Scientist: The target is a HEPN domain protein from Thermoproteaceae: MSLEVAEEYLKRAEEYLKAARTLLGEGLYNAAAVSAEIAAQLSVKALLIKLGVEPPRTHAVRTLLGVVAKYLGGEAADFAAQYRRELIILEDARSLGQYGVPGVDRERAEIAVKTAEAVVDLVKRLWSR

The starting design is a 63-residue minibinder: MTFTFEEALRRAREGTPESAEYMLAFFRAAGSELIDRFKEEFPDAYAEMQLQVAELIERRRAA

Predicted starting complex, target first:
């Protein structure tokens, strides 16, 4: 995996984050939350690829942040602890709306998008280390 | 409007303005079961469809 691949992942993550904000503003809350989760996981995977680490085949953002913490130290772990509840909401976005239960409401979609923004910001801060 | 997996997949791959219109209607009107099955069976196409729909919404707001 190369720096070019890592940069492509980050660019893709930013595209999904922009889409998530647009979908949220249109009231498409399930789609907004899913786009936000994709943005977050791709951004953390981008950072792992930059470090030369094969990303786990997981969608769990907290797991990916745990791997980052092994290589870059405590800021990623502190973030995951501080945003634990919000990251759970974000991780659940892919499965909500199935089984006949109303999916992601406005509040959860807003949390998902805001949390994804924070994850992408964290990745960008750690990118130069 | 009647939605099928085959048509949704075709539209998601085309990326035209007409395809984005179909995809927006798909997100708004197709039953949750059909959308969830599409998401499970064609996750990459579903993800791409979200980008296309978001772009359509942005263009409509700019007009």
């Amino acid at each position: 995996m190369s720096l070019e691949v890592a940069e492509e992942y980050l660019k893709r993550a930013e595209e999904y984050l922009k889409a998530a904000r647009t979908l949220l503003g249109e009231g498409l809350y399930n789609a907004a939350a899913v786009s936000a989760e994709i943005a977050a996981q791709l951004s953390v995977k981008a950072l792992l690829i930059k470090l030369g680490v094969e990303p786990p085949r997981t969608h769990a953002v907290r797991t990916l942040l745990g791997v980052v913490a092994k290589y870059l130290g405590g800021e990623a772990a502190d973030f995951a602890a501080q945003y634990r509840r919000e990251l759970i909401i974000l991780e659940d976005a892919r499965s909500l709306g199935q089984y006949g239960v109303p999916g992601v409401d406005r509040e959860r979609a807003e949390i998902a998008v805001k949390t994804a923004e924070a994850v992408v910001d964290l990745v960008k801060r750690l990118w130069s280390r | 409007m009647t939605f099928t997996f085959e048509e949704a997949l075709r539209r998601a791959r085309e990326g035209t303005p007409e395809s984005a219109e179909y995809m927006l209607a798909f997100f708004r009107a197709a039953g949750s079961e059909l959308i969830d099955r599409f998401k499970e069976e064609f996750p990459d196409a579903y993800a791409e469809m979200q980008l296309q729909v978001a772009e359509l919404i942005e263009r409509r707001r700019a007009a």

Where do they meet?

Colleague: The binder's fourth helix lies across a helical target surface that includes Y16, A19, T22, A31 and V34. Its second helix approaches target E26 and A31, and its third faces the stretch around target R94 and Q98. All structures and binding effects here are computed predictions, not experimental findings.

Scientist: Does the first trial, E48D/A54L, reduce the binder's affinity for the target?

Colleague: Yes, predicted affinity decreases. In helix 4, E48 originally forms a salt bridge with target R12, and A54 rests against target A19 and T22. The mutant has no reliable pose. Aspartate may be too short or leucine too bulky, but the pair cannot be separated.

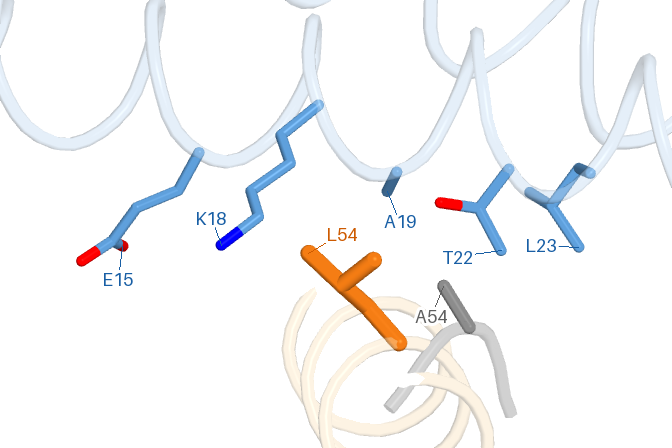
A54L near target A19 and T22, with the old side chain gray, the new one orange and target residues blue. These views use one predicted model apiece and draw its polar contacts as dashes; some don't hold up in repeat predictions, and the text doesn't count them.

Scientist: What's the effect of S32R on binding?

Colleague: Negative, the prediction says. S32, in helix 3, only grazes target G97. With arginine the complex cannot be placed confidently, so no contacts explain the loss.

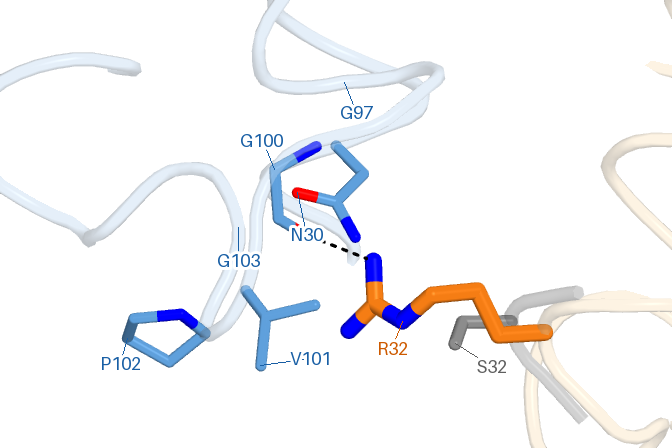
S32R beside target G97, V101 and P102.

Scientist: How is the thermodynamic favourability of binding affected by L24Y/Q50L?

Colleague: It is predicted to rise sharply. In helix 2, L24 hardly reaches target L28, whereas tyrosine lies against target E26 and L28 and hydrogen-bonds to E26. Binder R28 also gains contacts with both. In helix 4, leucine trades Q50's hydrogen bonds to target A31's backbone and S35 for close contact with target L23, A31, V34 and S35, plausibly suiting that mostly nonpolar patch. Either mutation could drive the gain, and both enter the best design so far.

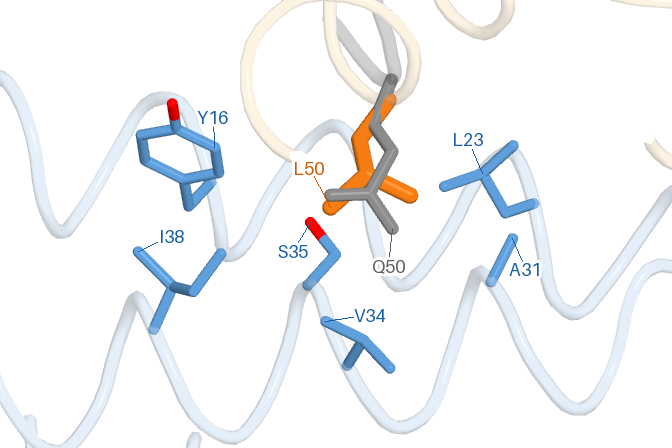
Q50L among target L23, A31, V34 and S35.

Scientist: Does K39Q weaken binding?

Colleague: No, predicted affinity seems steady. In this design, K39 in helix 3 only brushes target V34, A93 and R94, and glutamine is similarly loose, so there is probably little to lose. Lysine stays.

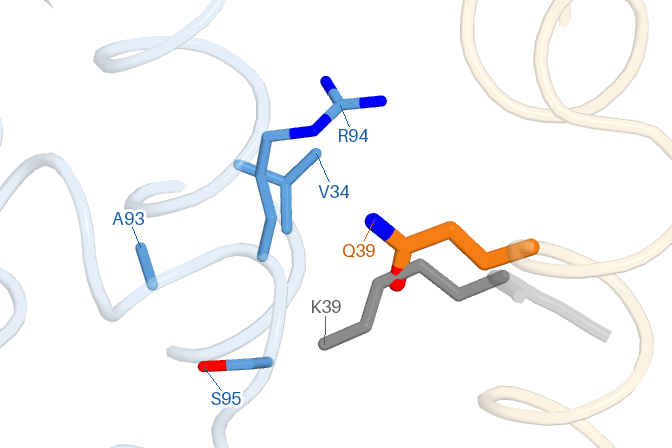
K39Q near target V34, A93 and R94.

Scientist: What does Y24K/E33T do to binding?

Colleague: Negative, as modelled. Lysine makes a salt bridge with target E26 but lacks tyrosine's contact with target L28, which binder F27 also loses. In helix 3, threonine drops E33's contact with target Y99. The new charge pair may not repay the lost nonpolar contact, though either mutation could be responsible.

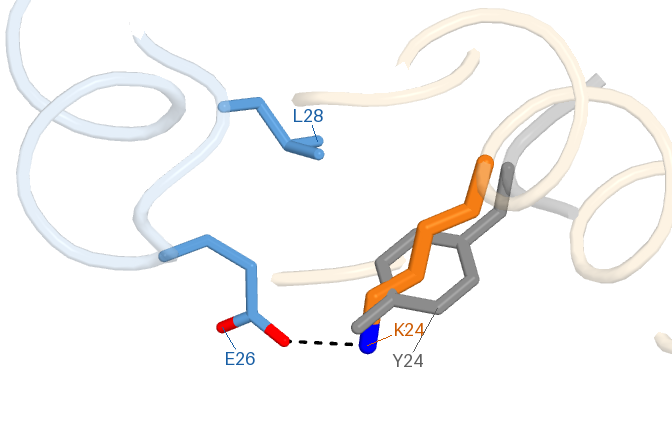
Y24K beside target E26 and L28.

Scientist: How does E33R affect the favourability of binding?

Colleague: It is essentially unaffected in the prediction, so E33 remains. Arginine also loses target Y99, suggesting that contact is dispensable and that the previous setback owes more to Y24K.

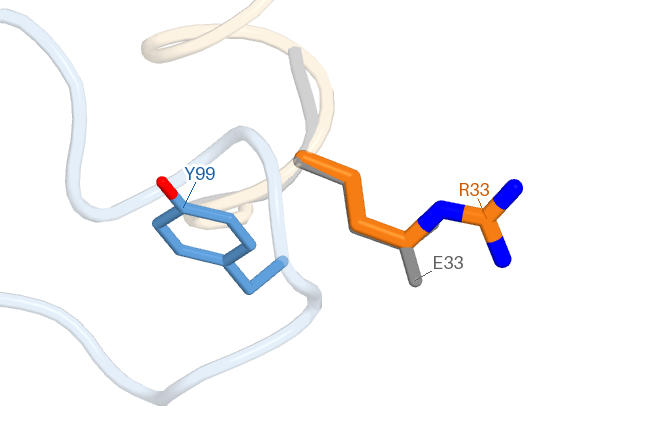
E33R near target Y99.

Scientist: Does E40Q reduce affinity?

Colleague: No, computed affinity holds about level. This helix 3 position exchanges contact with target L96 for a hydrogen bond to target R94's backbone, apparently an even trade. E40 is retained.

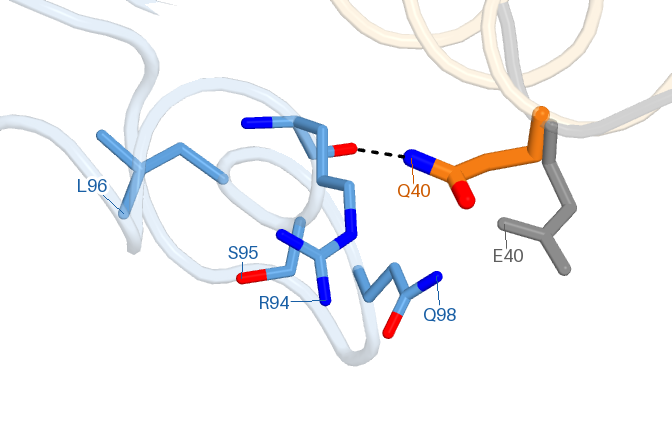
E40Q near target R94 and L96.

Scientist: What's the effect of L50F on binding?

Colleague: Negative, by prediction. Phenylalanine keeps leucine's partners, target L23, A31, V34 and S35, and reaches I38 too. Touching more does not guarantee fitting better: the rigid ring may be too large for this space between the helices.

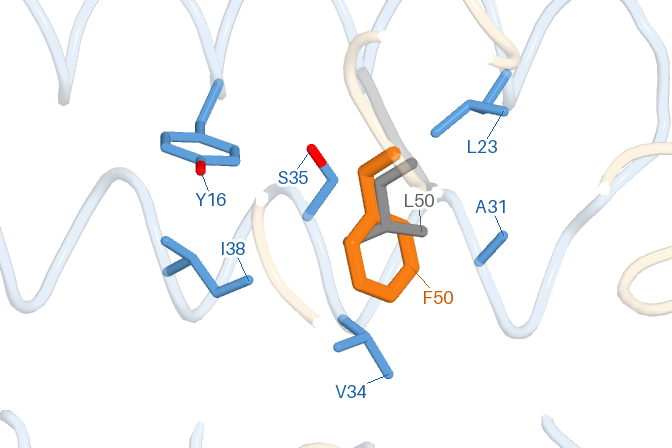
L50F among target L23, A31, V34, S35 and I38.

Scientist: How does favourability respond to L51F/E58N?

Colleague: It goes down in the model. Both sit in helix 4. Phenylalanine retains L51's contacts with target E15 and Y16 and adds R12. Asparagine preserves E58's hydrogen bond to target T22 but no longer nestles against it. Either the extra bulk or the shorter reach could be the cost.

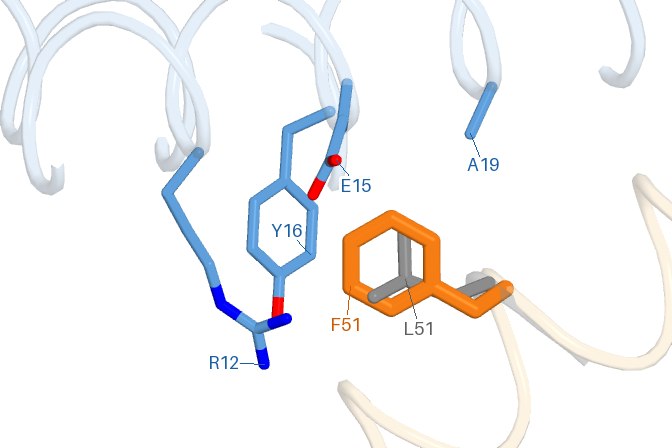
L51F beside target R12, E15 and Y16.

Scientist: Does S32R reduce affinity when made on the design carrying L24Y/Q50L?

Colleague: No, predicted affinity increases, and this becomes the best design so far. Serine has no lasting contact here, while arginine hydrogen-bonds to target V101's backbone and lies against P102. Binder K39 gains contact with target V34, although binder R28 loses its salt bridge to target E26. Since the same mutation hurt the starting design, its long reach may pay only once the rest is well anchored.

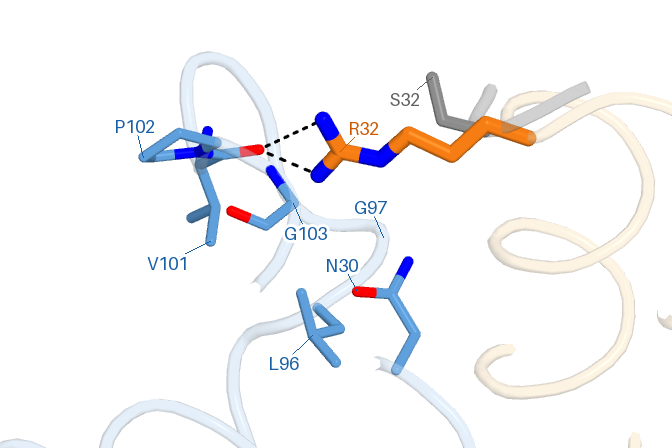
S32R near target V101, P102 and G103.

Scientist: And the effect of K39L?

Colleague: Neutral, in the prediction. Lysine now touches target V34 and L96 and hydrogen-bonds to the R94 and L96 backbones. Leucine keeps only V34, while binder R28 regains its salt bridge. Those hydrogen bonds seem to offer little net benefit, but K39 stays.

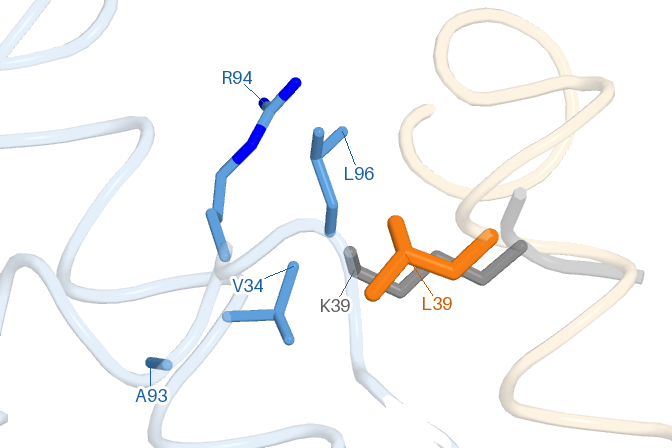
K39L near target V34, R94 and L96.

Scientist: How is favourability affected by R61Y?

Colleague: It is computed to fall. At the end of helix 4, R61's salt bridge with target E26 becomes a neutral hydrogen bond. Binder E58 gains a salt bridge to target K18, and binder K39 leaves target V34. Positive charge probably suits this spot beside the target's carboxylate.

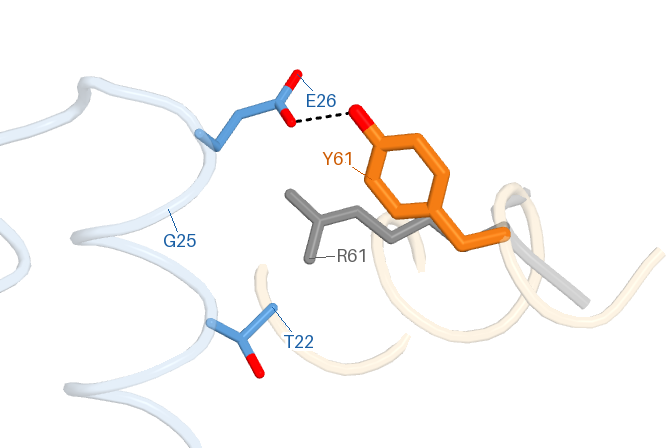
R61Y beside target T22, G25 and E26.

Scientist: Does A8I/F27L lower affinity?

Colleague: No, predicted affinity rises, and both mutations join the best design so far. Position 8, in helix 1, has no stable target contact either way. In helix 2, F27 presses against target L28 and A31, which leucine only skims. Binder R32 adds target G103, while binder K39 leaves target V34 and shifts its backbone hydrogen bond from R94 to A93. These contacts don't clearly explain the gain.

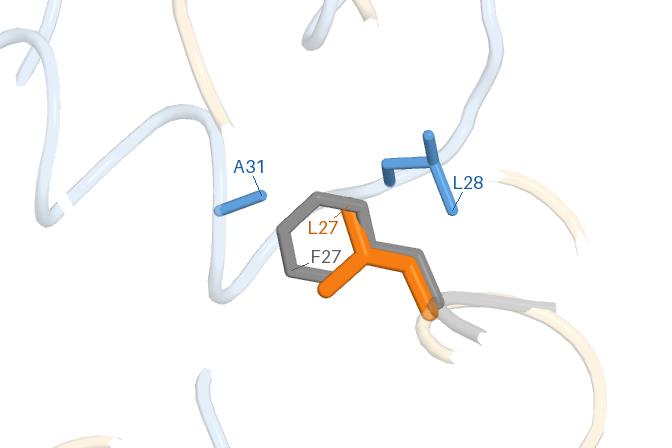
F27L near target L28 and A31.

Scientist: What's the effect of D36Q/K39L on binding?

Colleague: Neutral, as predicted, so neither is kept. D36, in helix 3, touches target G97. Glutamine adds contact with target S95 and hydrogen bonds to the R94 and G97 backbones. Leucine swaps K39's bond to target A93 for contact with R94. Exposed hydrogen bonds may gain little because they replace bonds to water.

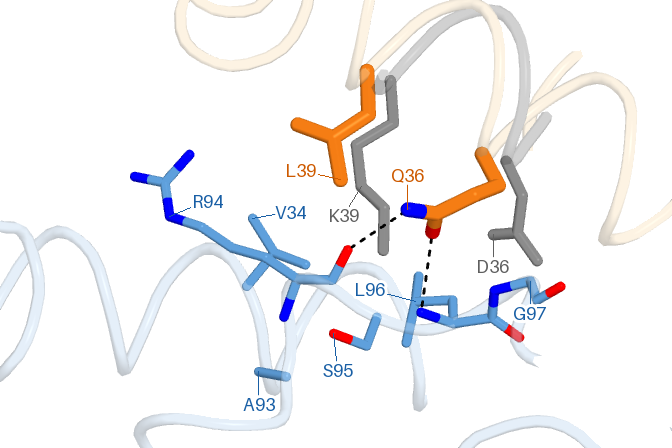
D36Q/K39L near target A93, R94, S95 and G97.

Scientist: How does A54N affect favourability?

Colleague: It drops steeply in the prediction. Asparagine still meets target A19 and T22, even hydrogen-bonding to T22, and binder E48 and E58 gain salt bridges. However, binder Y24 loses its close fit against target E26, as does binder E58 against target T22. A larger side chain probably wedges the helices apart, which would also fit the A54L trial.

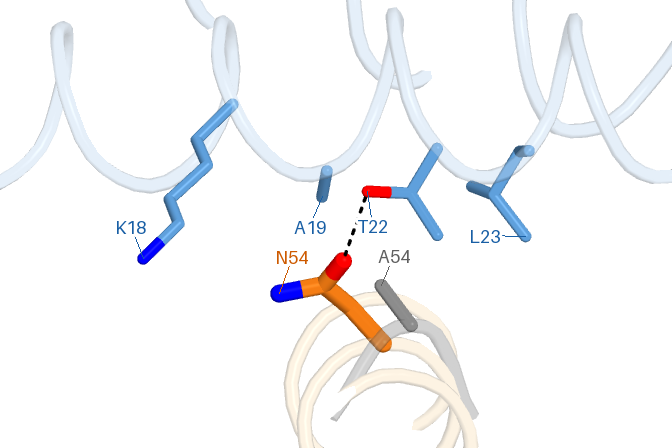
A54N against target A19 and T22.

Scientist: Does D36Q/E41R reduce affinity?

Colleague: No, modelled affinity seems steady, and neither is carried forward. Glutamine keeps target G97 and adds Q98, while position 41 in helix 3 has no persistent target contact before or after. Binder K39 gains a hydrogen bond to target R94's backbone as binder R32 loses its bond to target V101, perhaps cancelling out.

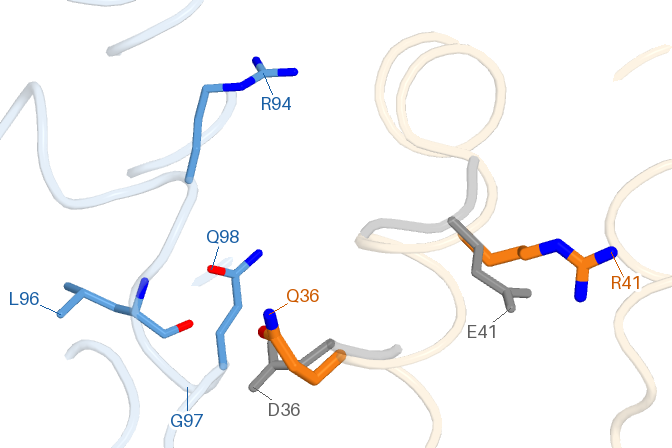
D36Q/E41R with target R94, L96, G97 and Q98.

Scientist: How does Y46D/L51F affect binding?

Colleague: Negative, and strongly so in the prediction. In helix 4, Y46 normally covers target V34, and L51 meets target E15 and Y16. No dependable pose emerges for the mutant. A short, charged aspartate would cover valine poorly, but L51F appears in an earlier setback too, so the blame is uncertain.

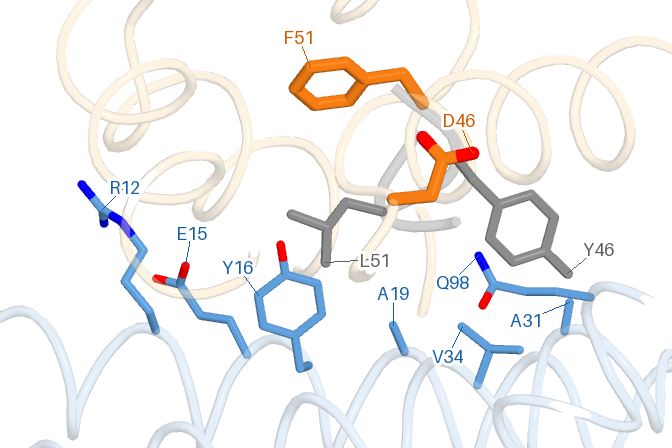
Y46D/L51F near target E15, Y16 and V34.

Scientist: What happens to favourability with Y46W/A47V?

Colleague: It is predicted to fall a long way. Tryptophan still touches target V34. Valine keeps contact with target Y16 and adds I38, but A47's backbone hydrogen bond to Y16 disappears. Binder L51 loses target E15, and binder K39 its bond to target A93. Added bulk at either position may unseat helix 4.

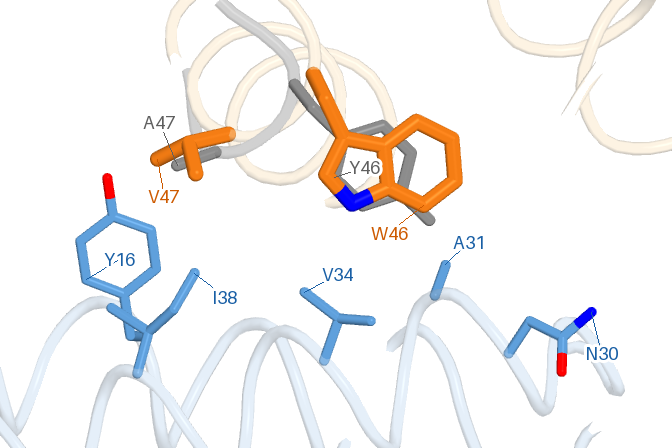
Y46W/A47V near target Y16, V34 and I38.

Scientist: Does R28K/K39L reduce affinity?

Colleague: No, predicted affinity stays about the same, and neither is adopted. In helix 2, R28 hydrogen-bonds to target E26's backbone and leans on L28, while lysine scarcely reaches either. Leucine replaces K39's bond to target A93 with contacts to L96 and G97. Neither original side chain appears essential.

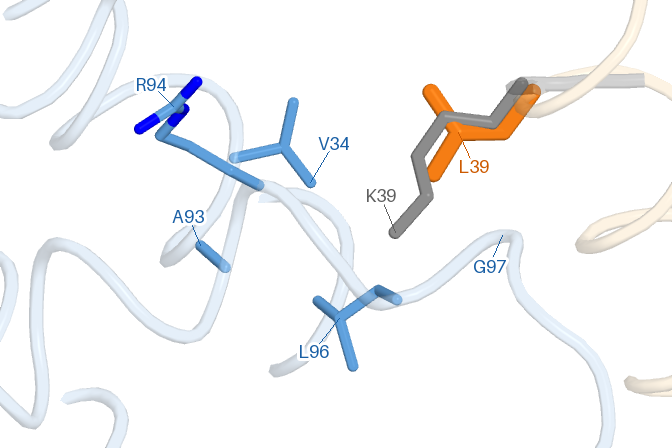
K39L near target A93, L96 and G97.

Scientist: Which design is best overall?

Colleague: The one carrying A8I/L24Y/F27L/S32R/Q50L, with a confidently modelled interface and far better predicted binding than the start: MTFTFEEILRRAREGTPESAEYMYAFLRAAGRELIDRFKEEFPDAYAEMLLQVAELIERRRAA

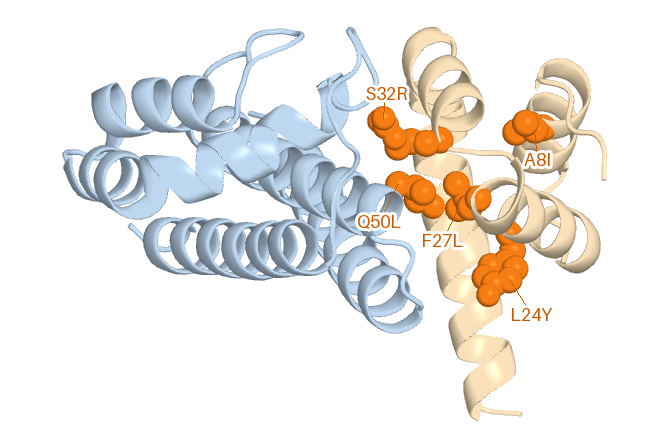
The final complex, with the target pale blue, the binder pale orange and side chains that differ from the start as orange spheres.

Scientist: So what does this target want from a binder?

Colleague: The predictions favour a closely seated helix 4, with small alanine at binder position 54 against target A19 and T22, leucine at 50 in the patch around target L23, A31 and V34, and positive R61 beside target E26. Paired mutations also support keeping binder Y46 over target V34, and binder A47 and L51 against target Y16.

Around that core, they favour tyrosine at 24 spanning target E26 and L28 and, once it and leucine 50 are present, arginine at 32 reaching the target's V101 loop. Binder positions 28, 33, 36, 39, 40 and 41 look tolerant of the changes tried. The main things to avoid are extra bulk along the contact face of helix 4, even when it adds contacts, and losing the positive charge at 61.